# Reshaping a nanobody against OHCU decarboxylase

A tyrosine stood in the middle of the site, on a helix that also carried arginines and glutamates. This largely helical surface belonged to the target, 2-oxo-4-hydroxy-4-carboxy-5-ureidoimidazoline (OHCU) decarboxylase from Nocardiopsis, and the binder was a nanobody (VHH). Every structure and outcome here was computed, and nothing was measured.

Target sequence: MDLGPEGDGRTARQRDRERKYQEHVARVQRRDRLDGCVANVRRIYQALRHRAERGSVEWQEFDRLWRYHGEVEKTVSQLSTAEQDQILEDYPRLAAQLRAQHSM

Starting nanobody: QVQLVESGGGMVQPGGSLRLSCAASGFTEGVLFMSWVRRAPGKGPEWVSDIYVRTGTKWYADSVKGRFTISRDNAKNTLYLQMNSLKPEDTALYYCARYKFGTLSLPHHWGQGTQVTVSS

Predicted structure:
Amino acid sequence: MDLGPEGDGRTARQRDRERKYQEHVARVQRRDRLDGCVANVRRIYQALRHRAERGSVEWQEFDRLWRYHGEVEKTVSQLSTAEQDQILEDYPRLAAQLRAQHSM
Amino acid sequence: QVQLVESGGGMVQPGGSLRLSCAASGFTEGVLFMSWVRRAPGKGPEWVSDIYVRTGTKWYADSVKGRFTISRDNAKNTLYLQMNSLKPEDTALYYCARYKFGTLSLPHHWGQGTQVTVSS
Repeated sequence: MDLGPEGDGRTARQRDRERKYQEHVARVQRRDRLDGCVANVRRIYQALRHRAERGSVEWQEFDRLWRYHGEVEKTVSQLSTAEQDQILEDYPRLAAQLRAQHSM
Repeated sequence: QVQLVESGGGMVQPGGSLRLSCAASGFTEGVLFMSWVRRAPGKGPEWVSDIYVRTGTKWYADSVKGRFTISRDNAKNTLYLQMNSLKPEDTALYYCARYKFGTLSLPHHWGQGTQVTVSS
């Protein structure tokens, strides 16, 4: 049953479908931001590893960090909302810090 | 405030086994990786093993692969290190450490350590 228009000319069913679509779009955008944040940090550690002498203490540290953030990348969608929020806050700061520290 | 308490160290002969425990208390949210690190007499810290808390994925230093096993009891918030085929060069103070998101280059918290001594 069409419940008739409300101020914007849409029915209750039309408003519900638009809300669900917007919720879907927001979920996709959040997922893209999460994936991007983690991938960005991972690329930085990969580059730092390539710059370091293979087998050095420095190389081993960057290789460990590259692998650790790889595990985060594989599981990011399965983390809690609070854990994901922490990634969205911390990873851009970490990326900026690493680039500044290593002249990237 | 997070506290980490290691236990299970002791004196063993070469070829022996020990199982170390690390009990975590306080706030443990945001823990991503836990580790065992050791410090031999006169040396700096040496990484031994890591575990990714979410999946149980494990890593080992080459010097301990095949002899040591890291594990975690999620219900008890306890980290373990099973050490088999112990050698004199494994003699060290063993620490557990936890890492927070975004700061994996340095441990966020340390325990006090438990001594392992391997000698005949």

At each step, a script made one or more swaps in the template, the best design so far. Residues belong to the nanobody unless marked as the target's, and numbering runs sequentially along each chain rather than by an antibody scheme. CDR1, CDR2 and CDR3 are the nanobody's binding loops.

## Step 1: Y52R, W59Y and F101T

In CDR2, Y52 lay against target E71 and T75 and hydrogen-bonded to the latter, while W59 rested on target R67 and E71. In CDR3, F101 touched target E83 and Q86.

Replacing all three was predicted to weaken binding, so the starting design remained the template. The variant could not be placed reliably on the target. Losing so much aromatic surface may have mattered, but no single swap could be blamed.

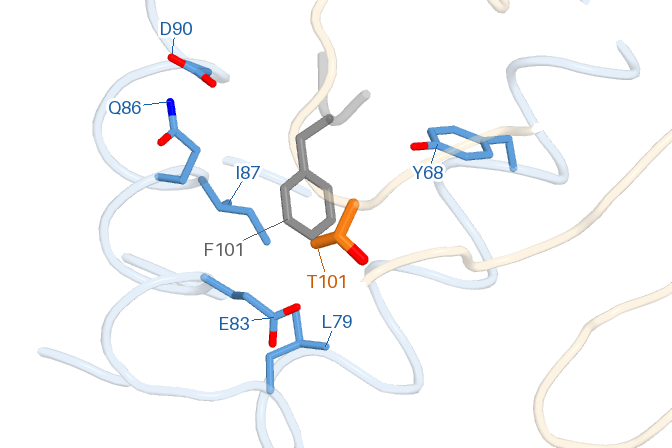
F101T is shown near target L79, E83, Q86 and I87, with the old side chain gray, the new one orange and the target's residues blue. Here and below, any dashes link polar atoms that lie close in one sampled model; the text counts only contacts that most of the models share.

## Step 2: D50E and Y52L

D50, in CDR2, formed a salt bridge with target R64, and Y52 met target E71 and T75. Predicted affinity fell with these swaps, and neither was kept.

The binding position became uncertain. Glutamate keeps aspartate's charge but reaches farther, and leucine lacks tyrosine's ring and hydroxyl, so either might have disturbed the fit.

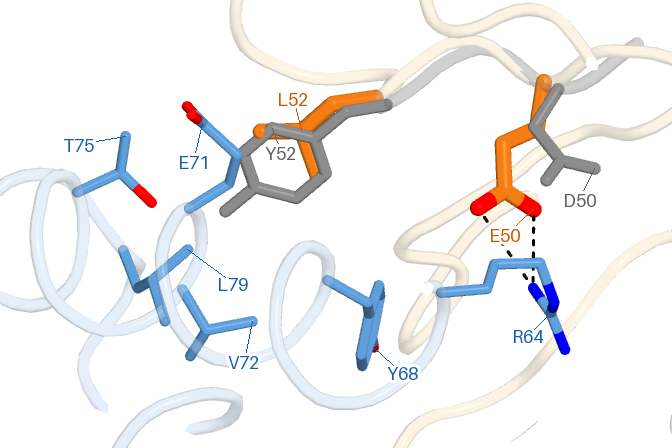
Y52L and D50E appear with target R64, Y68, E71 and T75.

## Step 3: Y52R, T55R and S105G

Y52 sat against target E71 and T75, which its CDR2 neighbour T55 only grazed. S105, in CDR3, had no lasting partner. The variant was predicted to bind more weakly and was dropped.

No dependable pose emerged. Two added arginines might have crowded this patch or been repelled by target K74, although glycine could also have loosened CDR3.

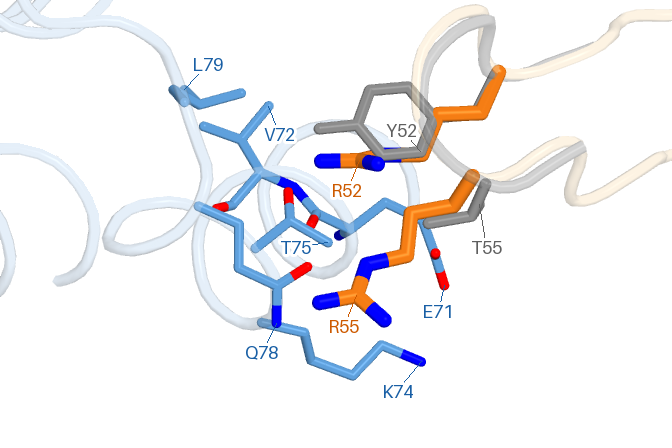
Y52R and T55R are laid onto the earlier design's pose beside target E71, K74 and T75.

## Step 4: Y52P

Proline alone replaced the tyrosine that touched target E71 and hydrogen-bonded to target T75. Predicted affinity was essentially unchanged, and the template stayed.

P52 still touched target E71, and T55 now packed against and hydrogen-bonded to that glutamate. The backbone of G30 gained a hydrogen bond to target E83, while F101 left target Q86. The gains may have offset the losses, suggesting that Y52 was not indispensable.

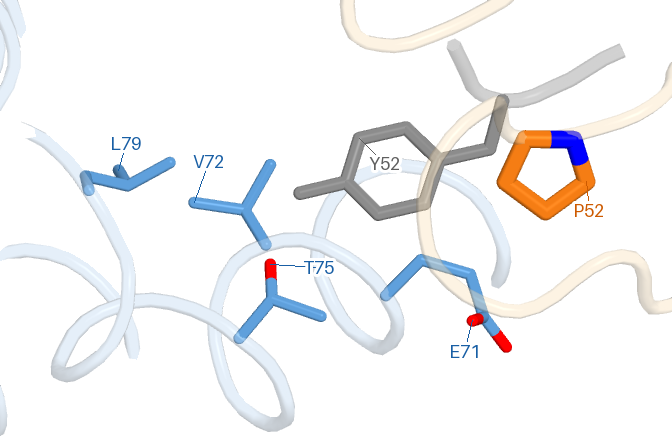
Y52P is drawn with target E71, V72, T75 and L79.

## Step 5: D50I, W59Y and S105N

D50 paired with target R64, W59 covered target R67 and E71, and S105 made no regular contact. The modelled interface deteriorated, and the swaps were discarded.

The model settled on no clear arrangement. Removing a negative charge near the target's arginines while shrinking a nearby ring was a plausible cause, but the effects could not be separated.

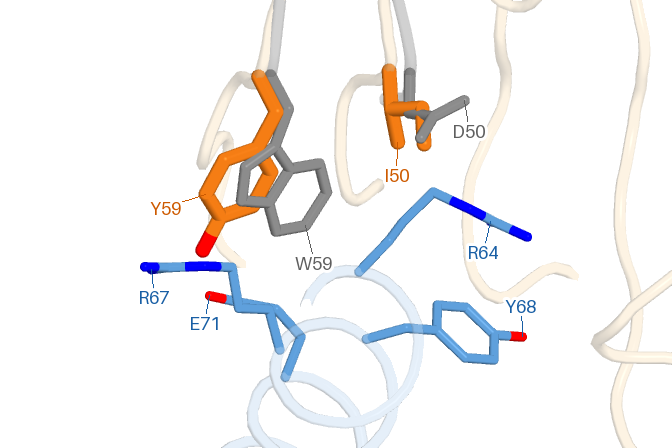
W59Y and D50I are shown with target R64, R67, Y68 and E71.

## Step 6: S105Y

A tyrosine replaced the small CDR3 serine, which had no steady hold on the target. Predicted binding stayed about level, so the template kept serine.

Y105 reached target L94. There seemed to be room for a large side chain, but a new contact did not in itself bring an advantage.

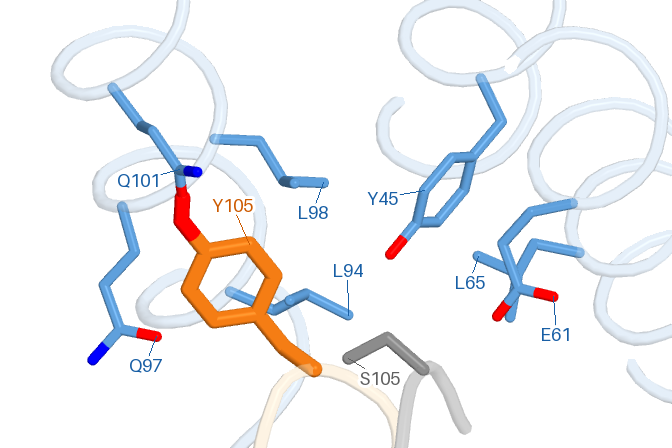
S105Y appears among target Y45, L65, L94 and L98.

## Step 7: F33G and Y52H

F33, in CDR1, leaned on target Y68, the site's central tyrosine, while Y52 contacted target E71 and T75. Together the swaps were predicted to weaken binding, and they were not retained.

The pose was too uncertain to read. Because position 52 had tolerated proline, suspicion fell on the lost F33 ring, although histidine could have carried its own cost.

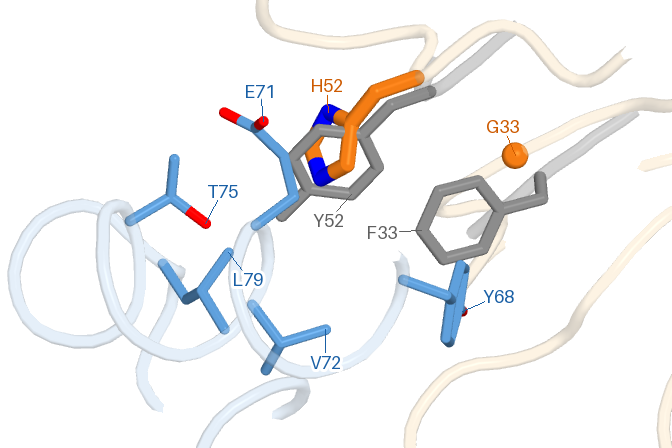
Y52H and F33G are drawn beside target Y68, E71, V72 and T75.

## Step 8: D50Y, F101H and S105F

Beforehand, D50 bridged to target R64, F101 lay against target E83 and Q86, and S105 had no stable partner. Predicted affinity fell, leaving the template as it was.

New contacts could not be assigned with confidence. A bulky neutral ring at 50 or a more polar one at 101 might have fitted poorly, and the part played by F105 was unknown.

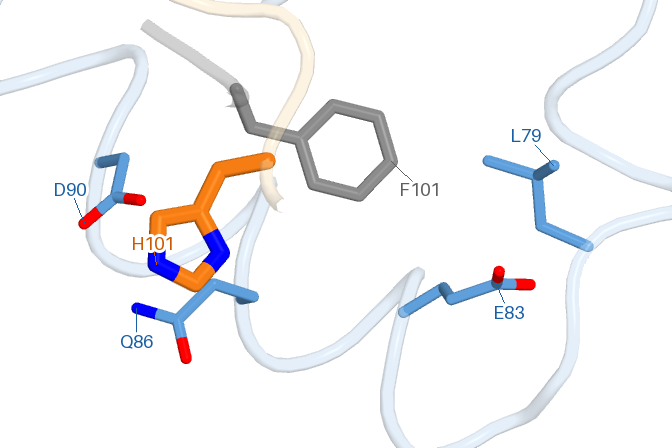
F101H is shown with target L79, E83, Q86 and D90.

## Step 9: L104F

L104, in CDR3, made a hydrophobic contact with target L65. With phenylalanine there, the nanobody was predicted to bind about as tightly as before, and the swap was not adopted.

F104 met target Y68 instead. One packing partner had apparently been traded for another of similar worth.

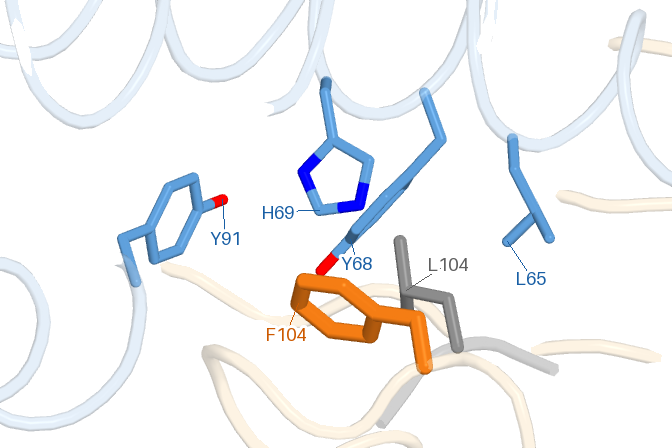
L104F appears with target L65, Y68, H69 and Y91.

## Step 10: D50R and G102L

D50 was salt-bridged to target R64, and G102 in CDR3 just brushed target Y91 and L94. The variant was predicted to bind more weakly and was set aside.

It had no trustworthy placement. Reversing the charge opposite an arginine could have caused repulsion, and leucine might not have fitted where glycine had.

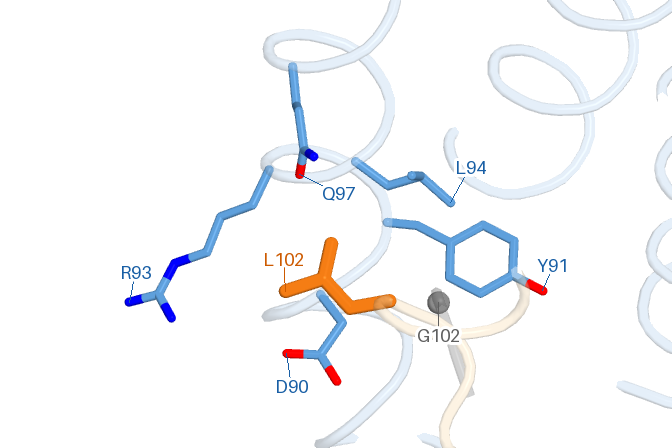
G102L is drawn near target D90, Y91, R93 and L94.

## Step 11: T57K and S105N

T57, in CDR2, touched and hydrogen-bonded to target E71, whereas S105 lacked a consistent contact. Predicted affinity rose, and this variant became the template.

K57 kept the packing and formed a salt bridge with target E71, despite the like charge of target K74 nearby. N105 reached target L65, while D50 lost its bridge to target R64. The new charge pair was a likely contributor, but neither swap was tested alone.

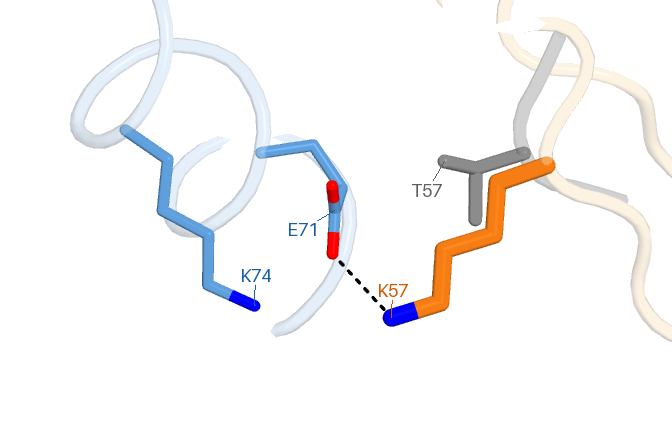
T57K is shown beside target E71 and K74.

## Step 12: L104S

In the new template, L104 only skimmed target L65. Serine was predicted to weaken binding, so leucine stayed.

S104 made only glancing contact with target Y45, L65 and L94. The contacts did little to explain the result, though a small polar side chain may have suited these largely hydrophobic surroundings poorly.

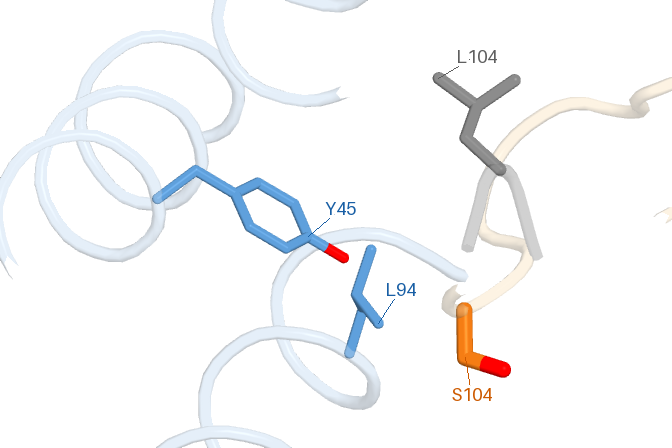
L104S appears with target Y45 and L94, with the old binder laid onto the new pose.

## Step 13: G30H and L104M

G30, in CDR1, scarcely reached target E83, and L104 had similarly faint contact with target L65. The modelled interface deteriorated, and both swaps were left behind.

Yet H30 met target Q86, M104 nestled against target Y68, H69 and Y91, and D50 regained its bridge to target R64. These gains did not account for the outcome. Losing glycine's backbone freedom was one possible hidden cost.

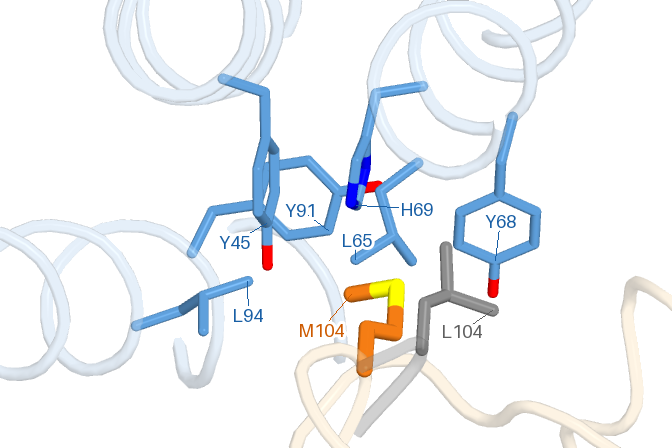
L104M is drawn among target L65, Y68, H69 and Y91.

## Step 14: F101L

By now F101 lay against target L79, E83, Q86 and I87. Leucine was predicted to strengthen binding and was carried into the template.

L101 kept those partners except target L79, and N105 moved from target L65 to target L94. As the only swap, F101L earned the credit. A smaller side chain that was still hydrophobic may have let CDR3 settle more comfortably.

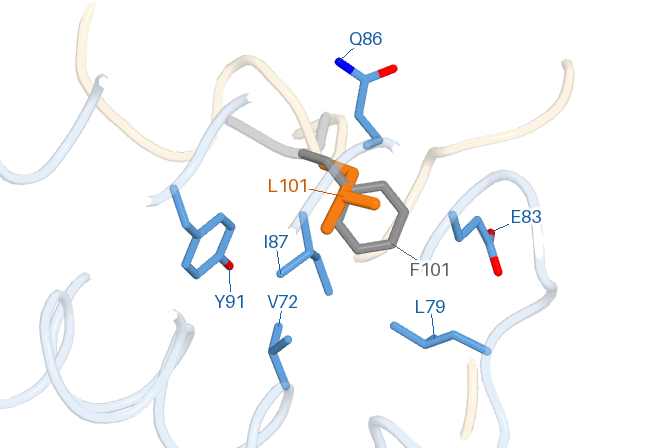
F101L is shown with target L79, E83, Q86 and I87.

## Step 15: V53W

V53, in CDR2, had no persistent contact with the target. Tryptophan left predicted affinity roughly where it was, and the template did not change.

W53 found no partner either. Elsewhere, R54 hydrogen-bonded to the backbone of target Q78, L104 moved from target H69 to target L94 and L98, and L101 left target E83 and Q86. These shifts seemed to cancel out.

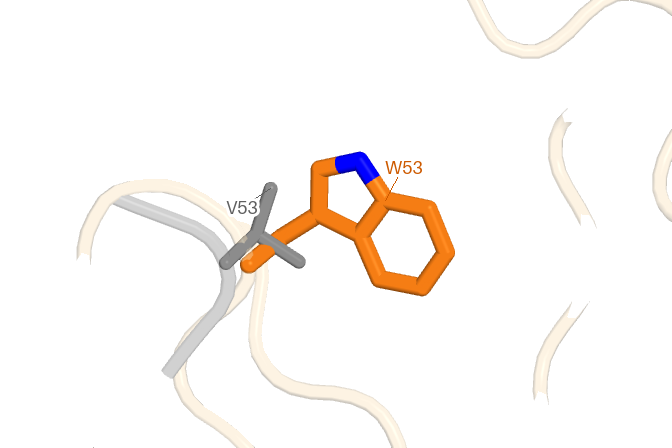
V53W is shown with no target residue close enough to be drawn.

## Step 16: F33S, R54G and L104P

F33 rested on target Y68 and E71, and L104 on target H69. R54, in CDR2, lay along target L79 and formed a salt bridge with target E83. Predicted affinity fell sharply, and the variant was discarded.

No reliable complex was obtained. Stripping away an aromatic contact and a salt bridge together probably cost a great deal, but the proline's share could not be judged from this variant.

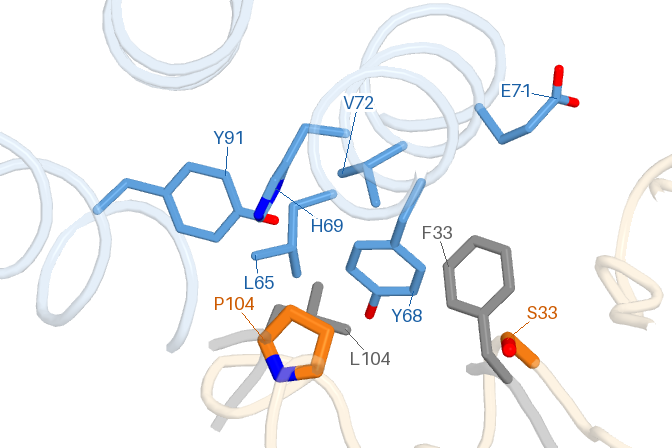
L104P and F33S appear with target L65, Y68, H69 and E71.

## Step 17: V53W, L104P and N105I

V53 had no regular partner, L104 touched target H69, and N105 touched target L94. The variant was predicted to bind more tightly, and all three swaps entered the template.

P104 fitted against target L94, Q97 and L98, and its backbone hydrogen-bonded to target Y45. W53 remained without a partner, and I105 only grazed target Y45 and L65. Elsewhere, V31 reached target L79, F33 added target V72, and S35 hydrogen-bonded to target R64, while L101 left target E83 and Q86.

Proline may have stiffened CDR3 in a useful shape, although its effect was not isolated. Its presence here also suggested that F33S or R54G had caused the previous step's loss.

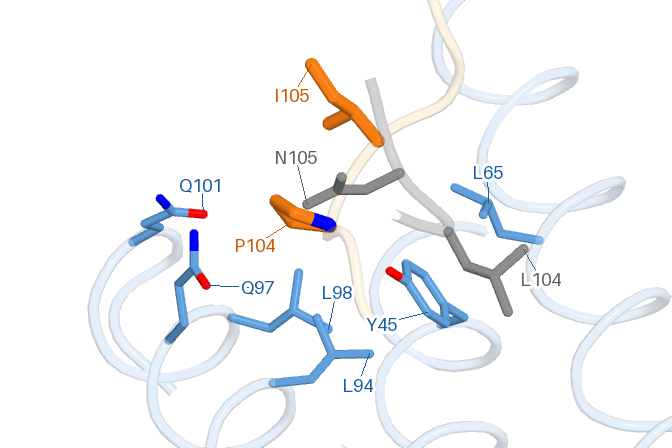
L104P and N105I are drawn with target Y45, L65, L94, Q97 and L98, with the old binder laid onto the new pose.

## Step 18: L101P

L101 now rested against target Y91. Proline here was predicted to weaken binding greatly, so leucine was retained.

P101 hardly reached target Y91. Nearby in CDR3, Y99 lost its packing with target L65 and its hydrogen bond to target H69, though it gained one to target R64. F33 also lost target V72. Proline's short reach and constrained backbone probably both removed useful packing and distorted the loop.

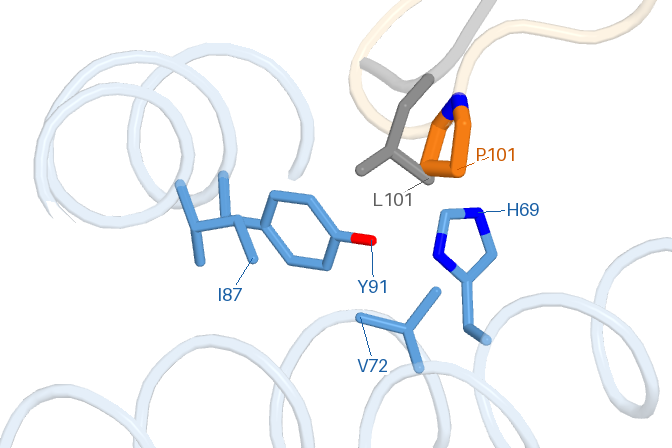
L101P is shown beside target H69, V72, I87 and Y91.

## Step 19: D50M and P104I

D50 formed salt bridges with target R64 and R67, and both touched and hydrogen-bonded to target Y68. P104 lay against target L94, Q97 and L98, with its backbone hydrogen-bonded to target Y45. The modelled interface deteriorated severely, and the template stood.

The nanobody shifted on the target. M50 kept only the packing with target Y68, and I104 moved to target Y68 and H69. W59, L101 and I105 picked up contacts, but V31 lost target L79, F33 lost target E71, and S35 lost its bond to target R64. Giving up both the polar network and the proline's seat probably outweighed the gains, though the two costs could not be told apart.

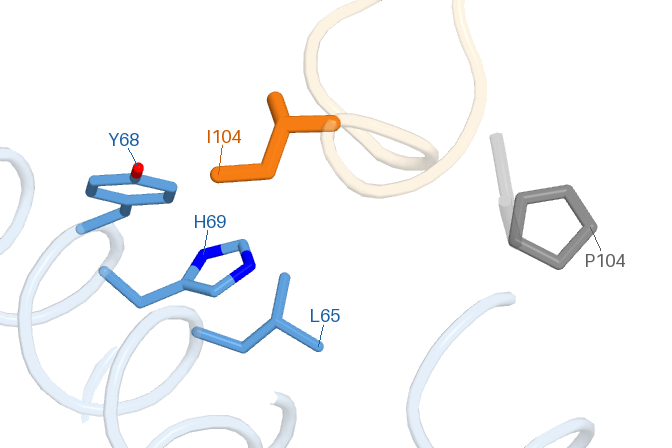
P104I appears with target L65, Y68 and H69, with the old binder laid onto the new pose.

## The final design: V53W, T57K, F101L, L104P and S105I

The best design was the template from step 17. It was predicted to bind far more tightly than the starting nanobody, and its interface was modelled with confidence.

Final sequence: QVQLVESGGGMVQPGGSLRLSCAASGFTEGVLFMSWVRRAPGKGPEWVSDIYWRTGKKWYADSVKGRFTISRDNAKNTLYLQMNSLKPEDTALYYCARYKLGTPILPHHWGQGTQVTVSS

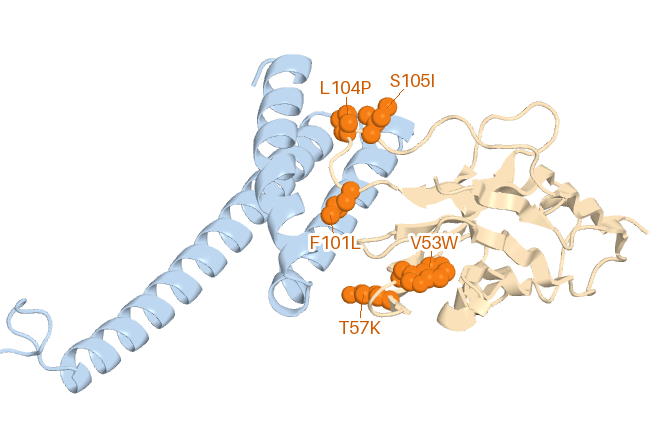
The whole final complex is shown with the target pale blue, the binder pale orange and the side chains that differ from the start as orange spheres.

## What this target wants from a binder

The predictions favored aromatic packing around target Y68, flanked by complementary charges. In the final model, F33, Y99 and L106 lay against that tyrosine, S35 and D50 hydrogen-bonded to it, and W47 and W59 covered target R64 and R67, respectively. A short acid at 50 suited those arginines, while positive side chains at 54 and 57 matched target E83 and E71. Much of this rested on modelled contacts and combined swaps, so individual contributions remained uncertain.

In CDR3, the predictions favored leucine over phenylalanine at 101. They also favored proline at 104, beside target Y45, L94 and L98, at least in the company of W53 and I105. Positions 53 and 105 each tolerated a large ring, and 52 tolerated proline, without predicted gain.

The clearest swaps to avoid were proline at 101 and serine at 104, each of which lowered predicted affinity alone. Every variant that replaced F33, D50, R54 or W59 was also predicted to bind more weakly, always with other swaps present, so the predictions favored keeping those rings and charges in place.